# Mutations in a minibinder against a Sulfolobaceae BFN domain-containing protein

The target is a BFN domain-containing protein from Sulfolobaceae.

Target sequence: MSQDNSEELIKVEKVEAFFYPIHGIPTMVLYLEDGREFKMFQIPPEIVIALNRLQEKRDYEELLRGDKRENIYDVLAFSSEIKDQLSKIINRVIINDVNEEYGVYIATVEFKFDGVIIEKQLIPSHAVFLAIVSNRPIYVKKNLVDEQEKQERKSGEDV

Starting binder sequence: MKDFEINEDDKPFIISGLFIGDLLATIDLIKQGKSKEEILEFIISVAKEENKKYGVKYIIKEE

Predicted structure:
Amino acid sequence: MSQDNSEELIKVEKVEAFFYPIHGIPTMVLYLEDGREFKMFQIPPEIVIALNRLQEKRDYEELLRGDKRENIYDVLAFSSEIKDQLSKIINRVIINDVNEEYGVYIATVEFKFDGVIIEKQLIPSHAVFLAIVSNRPIYVKKNLVDEQEKQERKSGEDV
Amino acid sequence: MKDFEINEDDKPFIISGLFIGDLLATIDLIKQGKSKEEILEFIISVAKEENKKYGVKYIIKEE
Repeated sequence: MSQDNSEELIKVEKVEAFFYPIHGIPTMVLYLEDGREFKMFQIPPEIVIALNRLQEKRDYEELLRGDKRENIYDVLAFSSEIKDQLSKIINRVIINDVNEEYGVYIATVEFKFDGVIIEKQLIPSHAVFLAIVSNRPIYVKKNLVDEQEKQERKSGEDV
Repeated sequence: MKDFEINEDDKPFIISGLFIGDLLATIDLIKQGKSKEEILEFIISVAKEENKKYGVKYIIKEE
């Protein structure tokens, strides 16, 4: 019943961010409830660091490489007042579109108050980070996951 | 004197910064006890300005 629905959403269970070992490409991986992964490359490096700090990863200090200055993502992640406020207004984040001309995904952030829902499109790494900071659910449209998996099978045949 | 220019590579970061600022302002209006209508008027106003400058918009729905 749901397999042909282009609006079908898959909930994200877990998010990790890291610098890919060979070229240091800042990467975000979304682990999905259906057991699959959804990957985004070339995300802001500061998000990788801020997420690893937020998740209390043992080696996150090595990612700093001696630079202990805070950035805007650190402010969002570590201000308990801001996080509390955002958790009351942000509803959910959905990665739901792709700009095929540039090959980039698009996310929608929903926030709501008094029965009103407001939506804004952001780049996915920013939207996902906001959802994590606000402790709100993240979804990916099934067709985007299916298409990425299809492309990875083609590329995965190379070494 | 040169007018302000926005690099297209920076546009997504500017849009996210504006969104965060708009969210925080909205939260402040809620804390002040503003009505739903007053808060919507604020959001519509900033959405018009941001659309004019950057071609982006908010989508507003009621449950």

All structures and binding changes described here are computational predictions, not experimental observations.

## F19Y/E50L

For F19Y/E50L, the predicted call is worse, so the starting design remains the incumbent. Binder Phe19, in helix 1, sits among target Val109, Phe111, Lys120, Leu122 and Leu130. Tyrosine hydrogen-bonds to the target backbone at Lys120 and Gln121 but loses Val109 and Leu130. In binder helix 2, Leu50 gives up the salt bridge from Glu50 to target Lys120. Either the lost packing or the lost charge could be responsible.

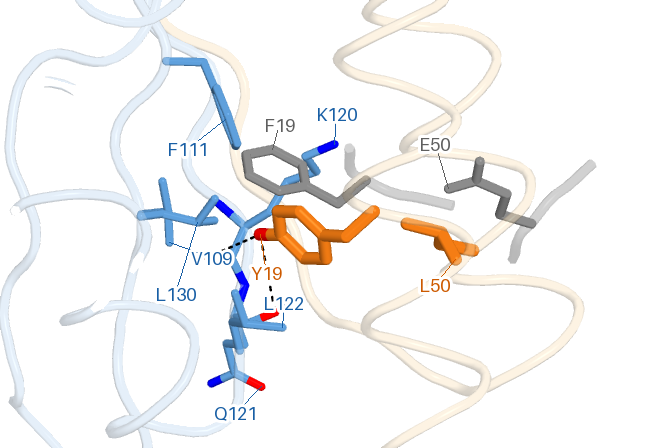
F19Y/E50L near target Val109, Lys120, Gln121 and Leu130, with old side chains gray, new ones orange and target residues blue. Each close-up shows one of several predicted models, with close polar atoms joined by dashes; a bond that most other predictions lack is treated as absent in the text.

## I27V/I39M

Modeling suggests that, upon I27V/I39M, the binder loses much of its affinity. In the incumbent, Ile27 of helix 1 rests against target Gln85 and Ile89, and Ile39 of helix 2 against target Phe113. The mutant cannot be placed reliably and is dropped. Shorter valine and more flexible methionine may each fit these surfaces less snugly.

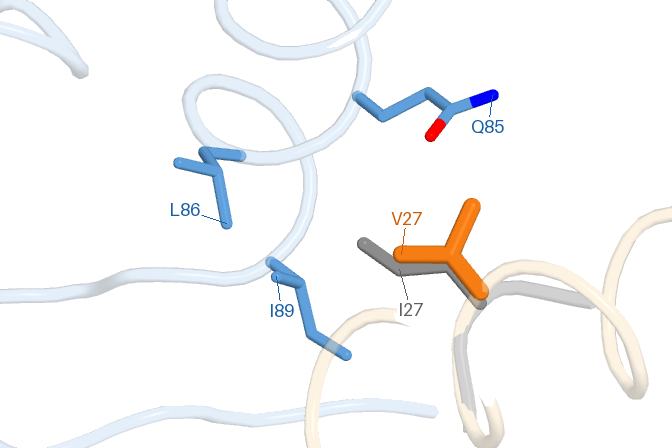
I27V laid onto the incumbent's pose, beside target Gln85, Leu86 and Ile89.

## F19L/I59T

With F19L/I59T, the modeled complex seems far more loosely bound, and the incumbent stays. No dependable arrangement emerges. Binder Ile59, in the strand, forms a backbone hydrogen bond with target Glu119, which threonine could in principle keep. Suspicion therefore leans toward removal of the binder's Phe19 ring from its hydrophobic site, though neither mutation is tested alone.

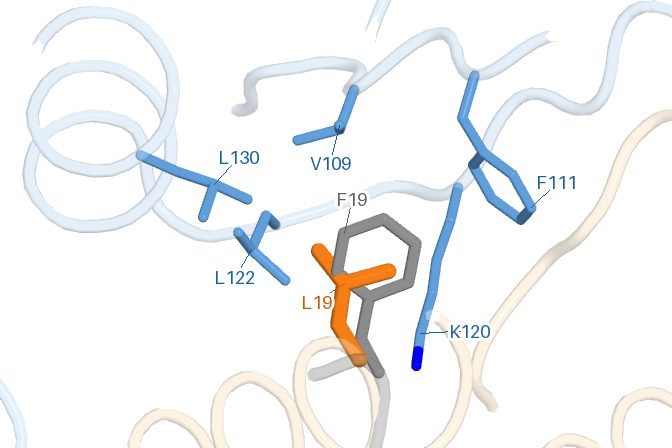
F19L among target Val109, Phe111, Lys120, Leu122 and Leu130.

## I30L/K36Y

I30L/K36Y is expected to weaken binding greatly and is discarded. Binder Ile30, in helix 1, touches target Phe113, while binder Lys36, in helix 2, lies against target Asp114 and Val116. The mutant's position is uncertain. Altered branching at 30, or a bulky neutral ring replacing a positive charge beside the aspartate, might disturb the fit.

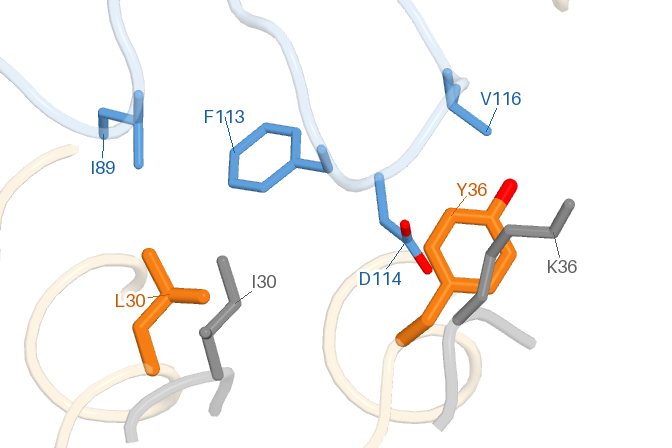
I30L/K36Y near target Ile89, Phe113, Asp114 and Val116.

## L40N/K61V

For L40N/K61V, the predicted call is far worse, with no trustworthy bound structure, and neither mutation is kept. Binder Leu40, in helix 2, covers target Phe113 and Val116, a nonpolar surface that probably suits asparagine poorly. In the binder strand, Lys61 pairs with the backbone of target Ile117 and forms a salt bridge to target Glu119, a bridge valine cannot make.

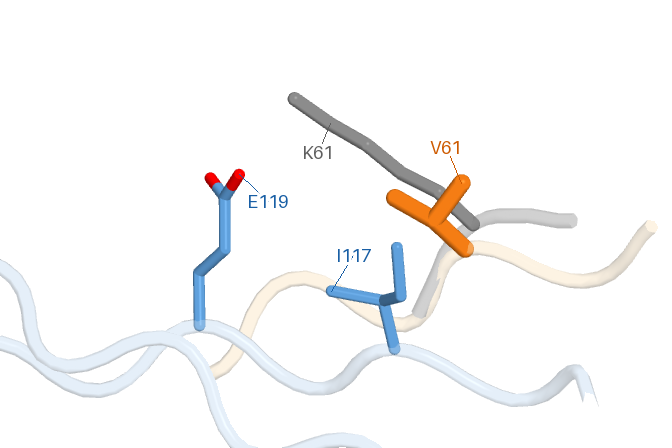
K61V beside target Ile117 and Glu119.

## S16I/F19L

Modeling suggests that S16I/F19L costs the binder much of its affinity, so the incumbent stands. Binder Ser16, in helix 1, hydrogen-bonds to target His126. Isoleucine removes the hydroxyl and adds bulk, while Leu19 again removes the aromatic ring one turn away. Both mutants containing F19L lack a reliable placement, which implicates that mutation without clearing S16I.

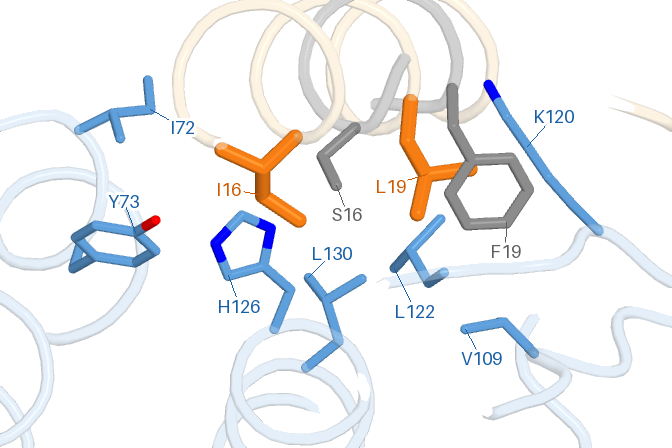
S16I/F19L near target Val109, Leu122, His126 and Leu130.

## K2S/A47S

With K2S/A47S, the modeled complex seems more tightly bound, and this mutant becomes the incumbent. Binder loop position 2 makes no lasting target contact before or after. In helix 2, Ala47 also makes none, but Ser47 hydrogen-bonds to target Lys120, which gains a salt bridge from binder Asp22 as well. Better polar pairing around this lysine may explain the gain, although packing also shifts, with binder Leu24 now reaching target Ile82.

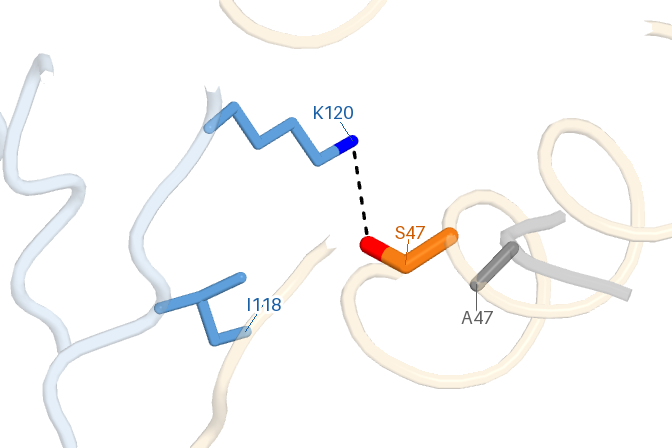
A47S beside target Ile118 and Lys120.

## K31E/K36L

K31E/K36L is expected to weaken binding greatly relative to the new incumbent and is rejected. Binder Lys31, in helix 1, forms a salt bridge with target Glu81; Glu31 has no steady partner, plausibly because like charges repel. Binder Leu36 keeps the lysine's contact with target Phe113 but loses Asp114. Binder Phe13 also leaves target Ile123 and His126, so the cost may not be purely local.

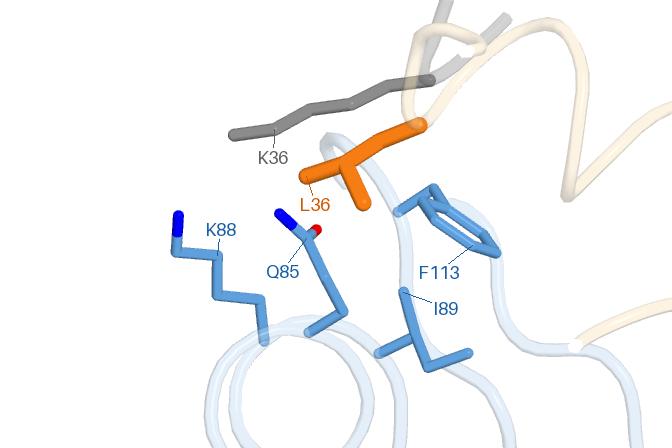
K36L with the old binder laid onto the new pose, near target Gln85, Lys88, Ile89 and Phe113.

## L23F/K36R

For L23F/K36R, the predicted call is far worse, and the incumbent is retained. Binder Leu23, in helix 1, is enclosed by target Leu86, Ile89, Ile90, Phe111 and Leu130. The mutant yields no credible complex. Phenylalanine may be the wrong shape for this pocket, though arginine at binder position 36 could contribute despite preserving the charge.

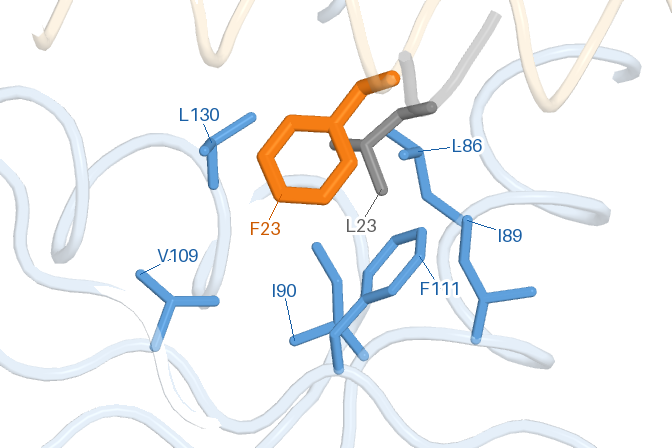
L23F among target Leu86, Ile89, Ile90, Phe111 and Leu130.

## F13V/K31Y

Modeling suggests that, upon F13V/K31Y, the binder loses affinity, so the pair is dropped. Binder Phe13, in helix 1, spans target Pro44, Ile123 and His126, whereas the smaller valine only grazes Ile123. Binder Tyr31 trades the salt bridge with target Glu81 for a hydrogen bond to its backbone and contact with target Gln85. These additions apparently do not offset the losses.

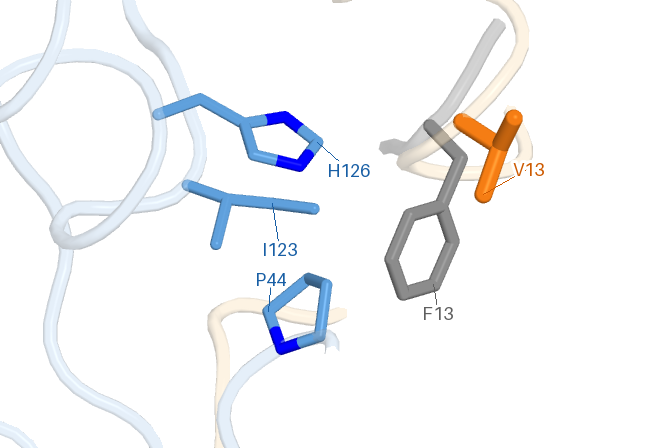
F13V near target Pro44, Ile123 and His126.

## L24K/V56S

With L24K/V56S, the modeled complex seems more tightly bound, and both mutations join the incumbent. Binder Val56, in a loop, has no stable target contact, but Ser56 hydrogen-bonds to target Lys120, while that lysine's bridge to binder Asp22 disappears. In helix 1, Lys24 gives up leucine's packing against target Ile82 and merely brushes Gln85. The new hydrogen bond may help; the lysine's own contacts suggest no obvious benefit.

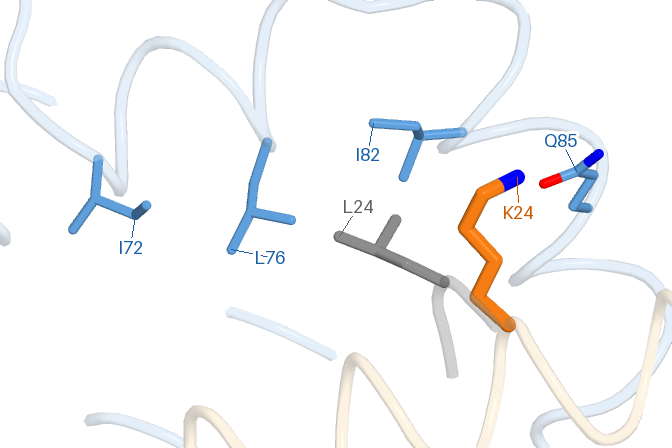
L24K near target Ile72, Leu76, Ile82 and Gln85.

## F19V/K31Y

F19V/K31Y is expected to weaken binding and is not adopted. Binder Val19 retains target Phe111, Lys120 and Leu122 but misses Val109 and Leu130, as Tyr19 does. Binder Lys31 by now only skims target Gln85, and Tyr31 scarcely reaches target Glu81. Incomplete filling of the site around position 19 is thus the likelier cause.

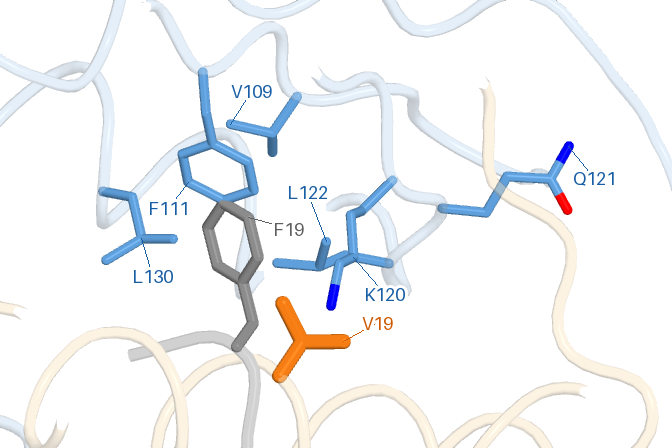
F19V among target Val109, Phe111, Lys120, Leu122 and Leu130.

## D10E/G21A

For D10E/G21A, the predicted call is no real difference, and the incumbent is unchanged. Both positions lie in binder helix 1, and neither engages the target steadily before or after. A longer acidic side chain and a helix-favoring alanine together appear to offer the interface little.

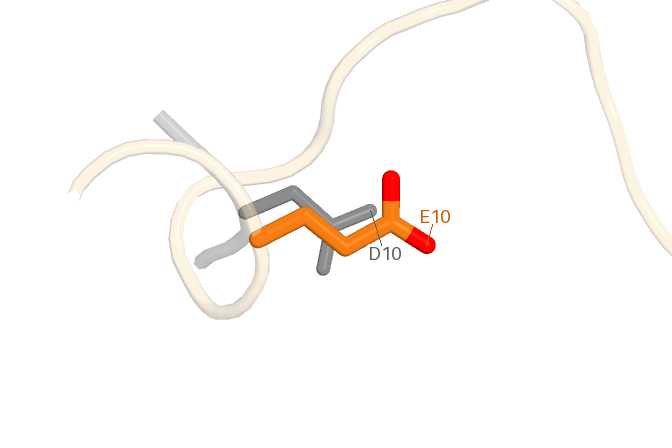
D10E, with no target residue close enough to be drawn.

## A25G/K48E

Modeling suggests that, upon A25G/K48E, the binder roughly retains its affinity; the pair is not carried forward. Binder positions 25, in helix 1, and 48, in helix 2, lack persistent target contacts in either design. That may be why a flexible glycine and a charge reversal are tolerated.

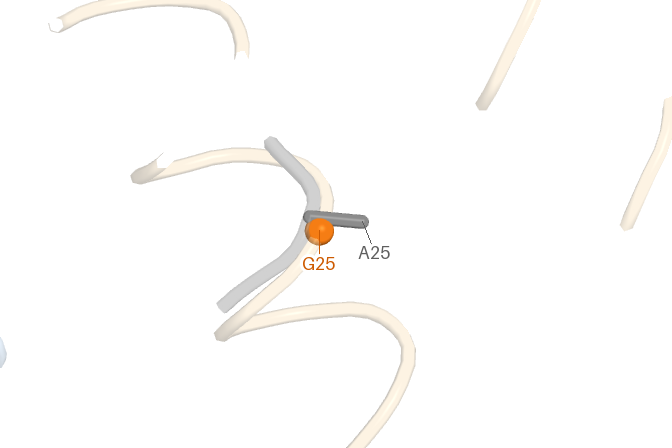
A25G, with no target residue near enough to show.

## G21A/K24L

With G21A/K24L, the modeled complex seems far more loosely bound, and the incumbent stays. Binder Leu24 regains target Ile82, while binder Phe13 loses target His126 and binder Leu23 loses target Ile90. Binder Ala21 makes no steady contact and is tolerated alongside D10E, which points to the reversion at 24. Packing there may shift helix 1 at the expense of other contacts.

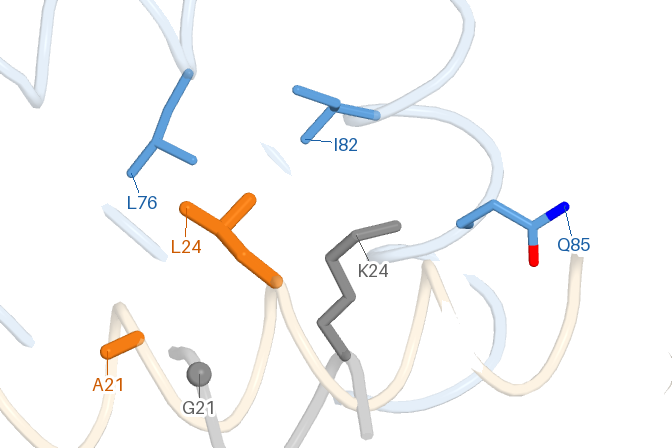
G21A/K24L near target Leu76, Ile82 and Gln85.

## L23I/K36Y

L23I/K36Y is expected to weaken binding severely and is discarded. The incumbent's Leu23 nestles among target Leu86, Ile89, Ile90 and Phe111, and its Lys36 meets target Asp114 and Val116. No reliable structure emerges for the mutant. Beta-branched isoleucine may fit the pocket poorly, but K36Y also appears in an earlier large loss, so the cause is unresolved.

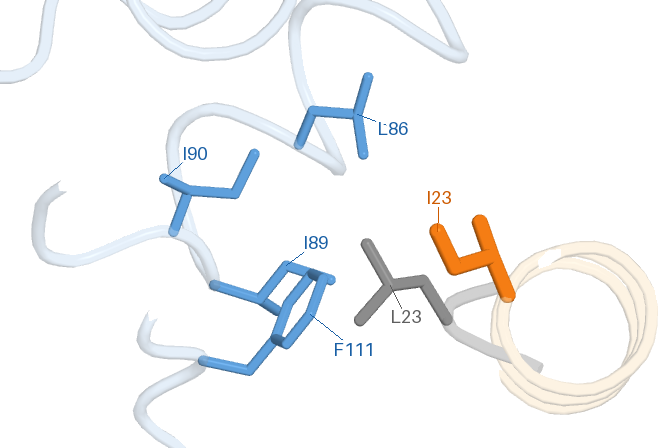
L23I among target Leu86, Ile89, Ile90 and Phe111.

## K24Y/L40I

For K24Y/L40I, the predicted call is far worse, and neither mutation is kept. Binder Ile40 preserves leucine's contacts with target Phe113 and Val116. Binder Tyr24 settles against target Leu76 and Ile82, while binder Ile20, Leu23 and Ile27 lose target Leu130, Ile90 and Ile89, respectively. As with Leu24, added packing may displace helix 1, although an effect of L40I cannot be excluded.

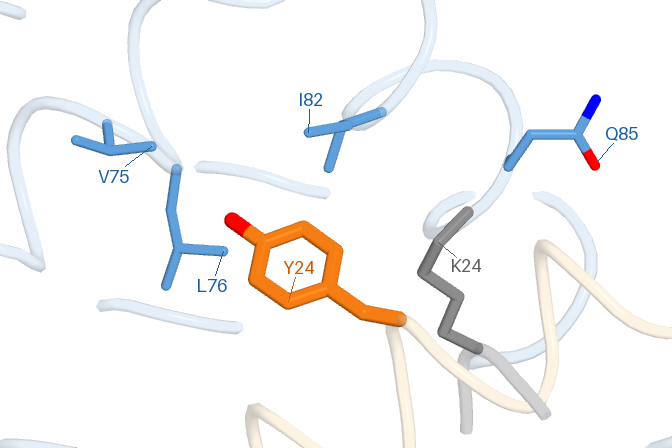
K24Y near target Val75, Leu76, Ile82 and Gln85.

## P12Y/K61L

Modeling suggests that P12Y/K61L sharply reduces affinity, leaving the bound geometry uncertain and the incumbent in place. Binder Pro12, in helix 1, rests on target Ile123, where tyrosine may be too large. Binder Leu61, like Val61, cannot form the salt bridge to target Glu119, a possible shared cause.

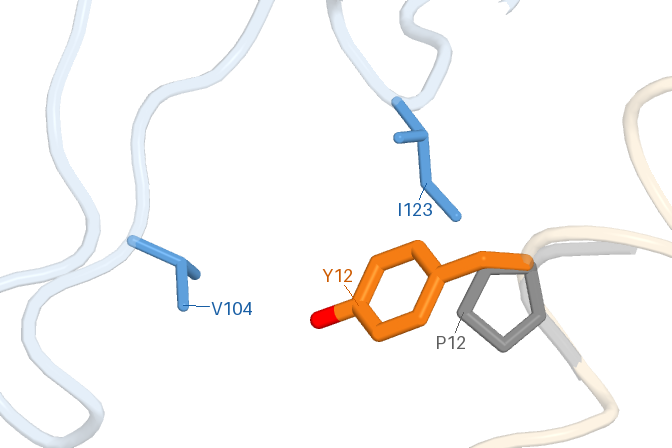
P12Y laid onto the incumbent's pose, near target Val104 and Ile123.

## The resulting design

The best design overall carries K2S/L24K/A47S/V56S. It is predicted to bind better than the starting design, through a confidently modeled interface.

Final binder sequence: MSDFEINEDDKPFIISGLFIGDLKATIDLIKQGKSKEEILEFIISVSKEENKKYGSKYIIKEE

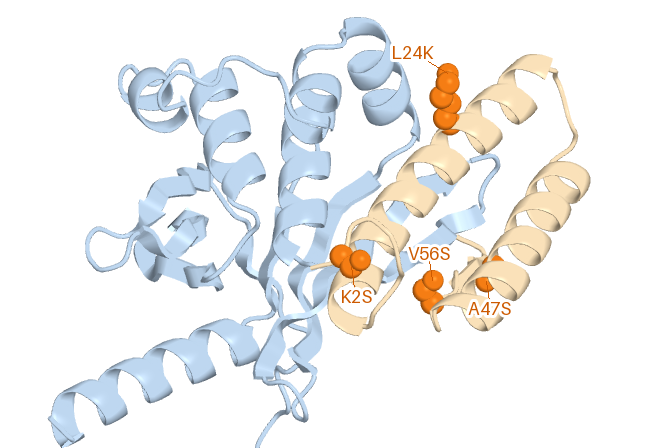
The whole final complex, with the target pale blue, the binder pale orange and side chains that differ from the start as orange spheres.

## What the predictions favor

The predictions favor a closely fitted hydrophobic face. On binder helix 1, Phe19 fills the site bounded by target Val109, Phe111, Leu122 and Leu130, and binder Leu23 occupies the neighboring pocket. The binder's aromatic Phe13 and small polar Ser16 meet target His126, its compact Pro12 meets target Ile123, and its Ile27 meets target Ile89. Aliphatic binder residues Ile30, Ile39, Leu40 and Ile43 surround target Phe113.

Around this core, they favor polar partners for the target's charges. Target Lys120 pairs with binder Glu50 and Ser56; binder Ser47 also bonds to it when introduced, though that bond is not evident in the final complex. The binder strand pairs with the target backbone through Ile59 and Lys61, with salt bridges from binder Lys61 and Glu63 to target Glu119 and Lys112, respectively. Lysine is the preferred residue among those tried at binder position 36, beside target Asp114, and at 24, where it hardly touches the target.

Because the mutations come in pairs, preferences at single positions remain inferences. With that limit, the predictions argue against reshaping the binder's core side chains even conservatively, removing its charges at 36, 50 or 61, or placing leucine or tyrosine at 24 for extra packing.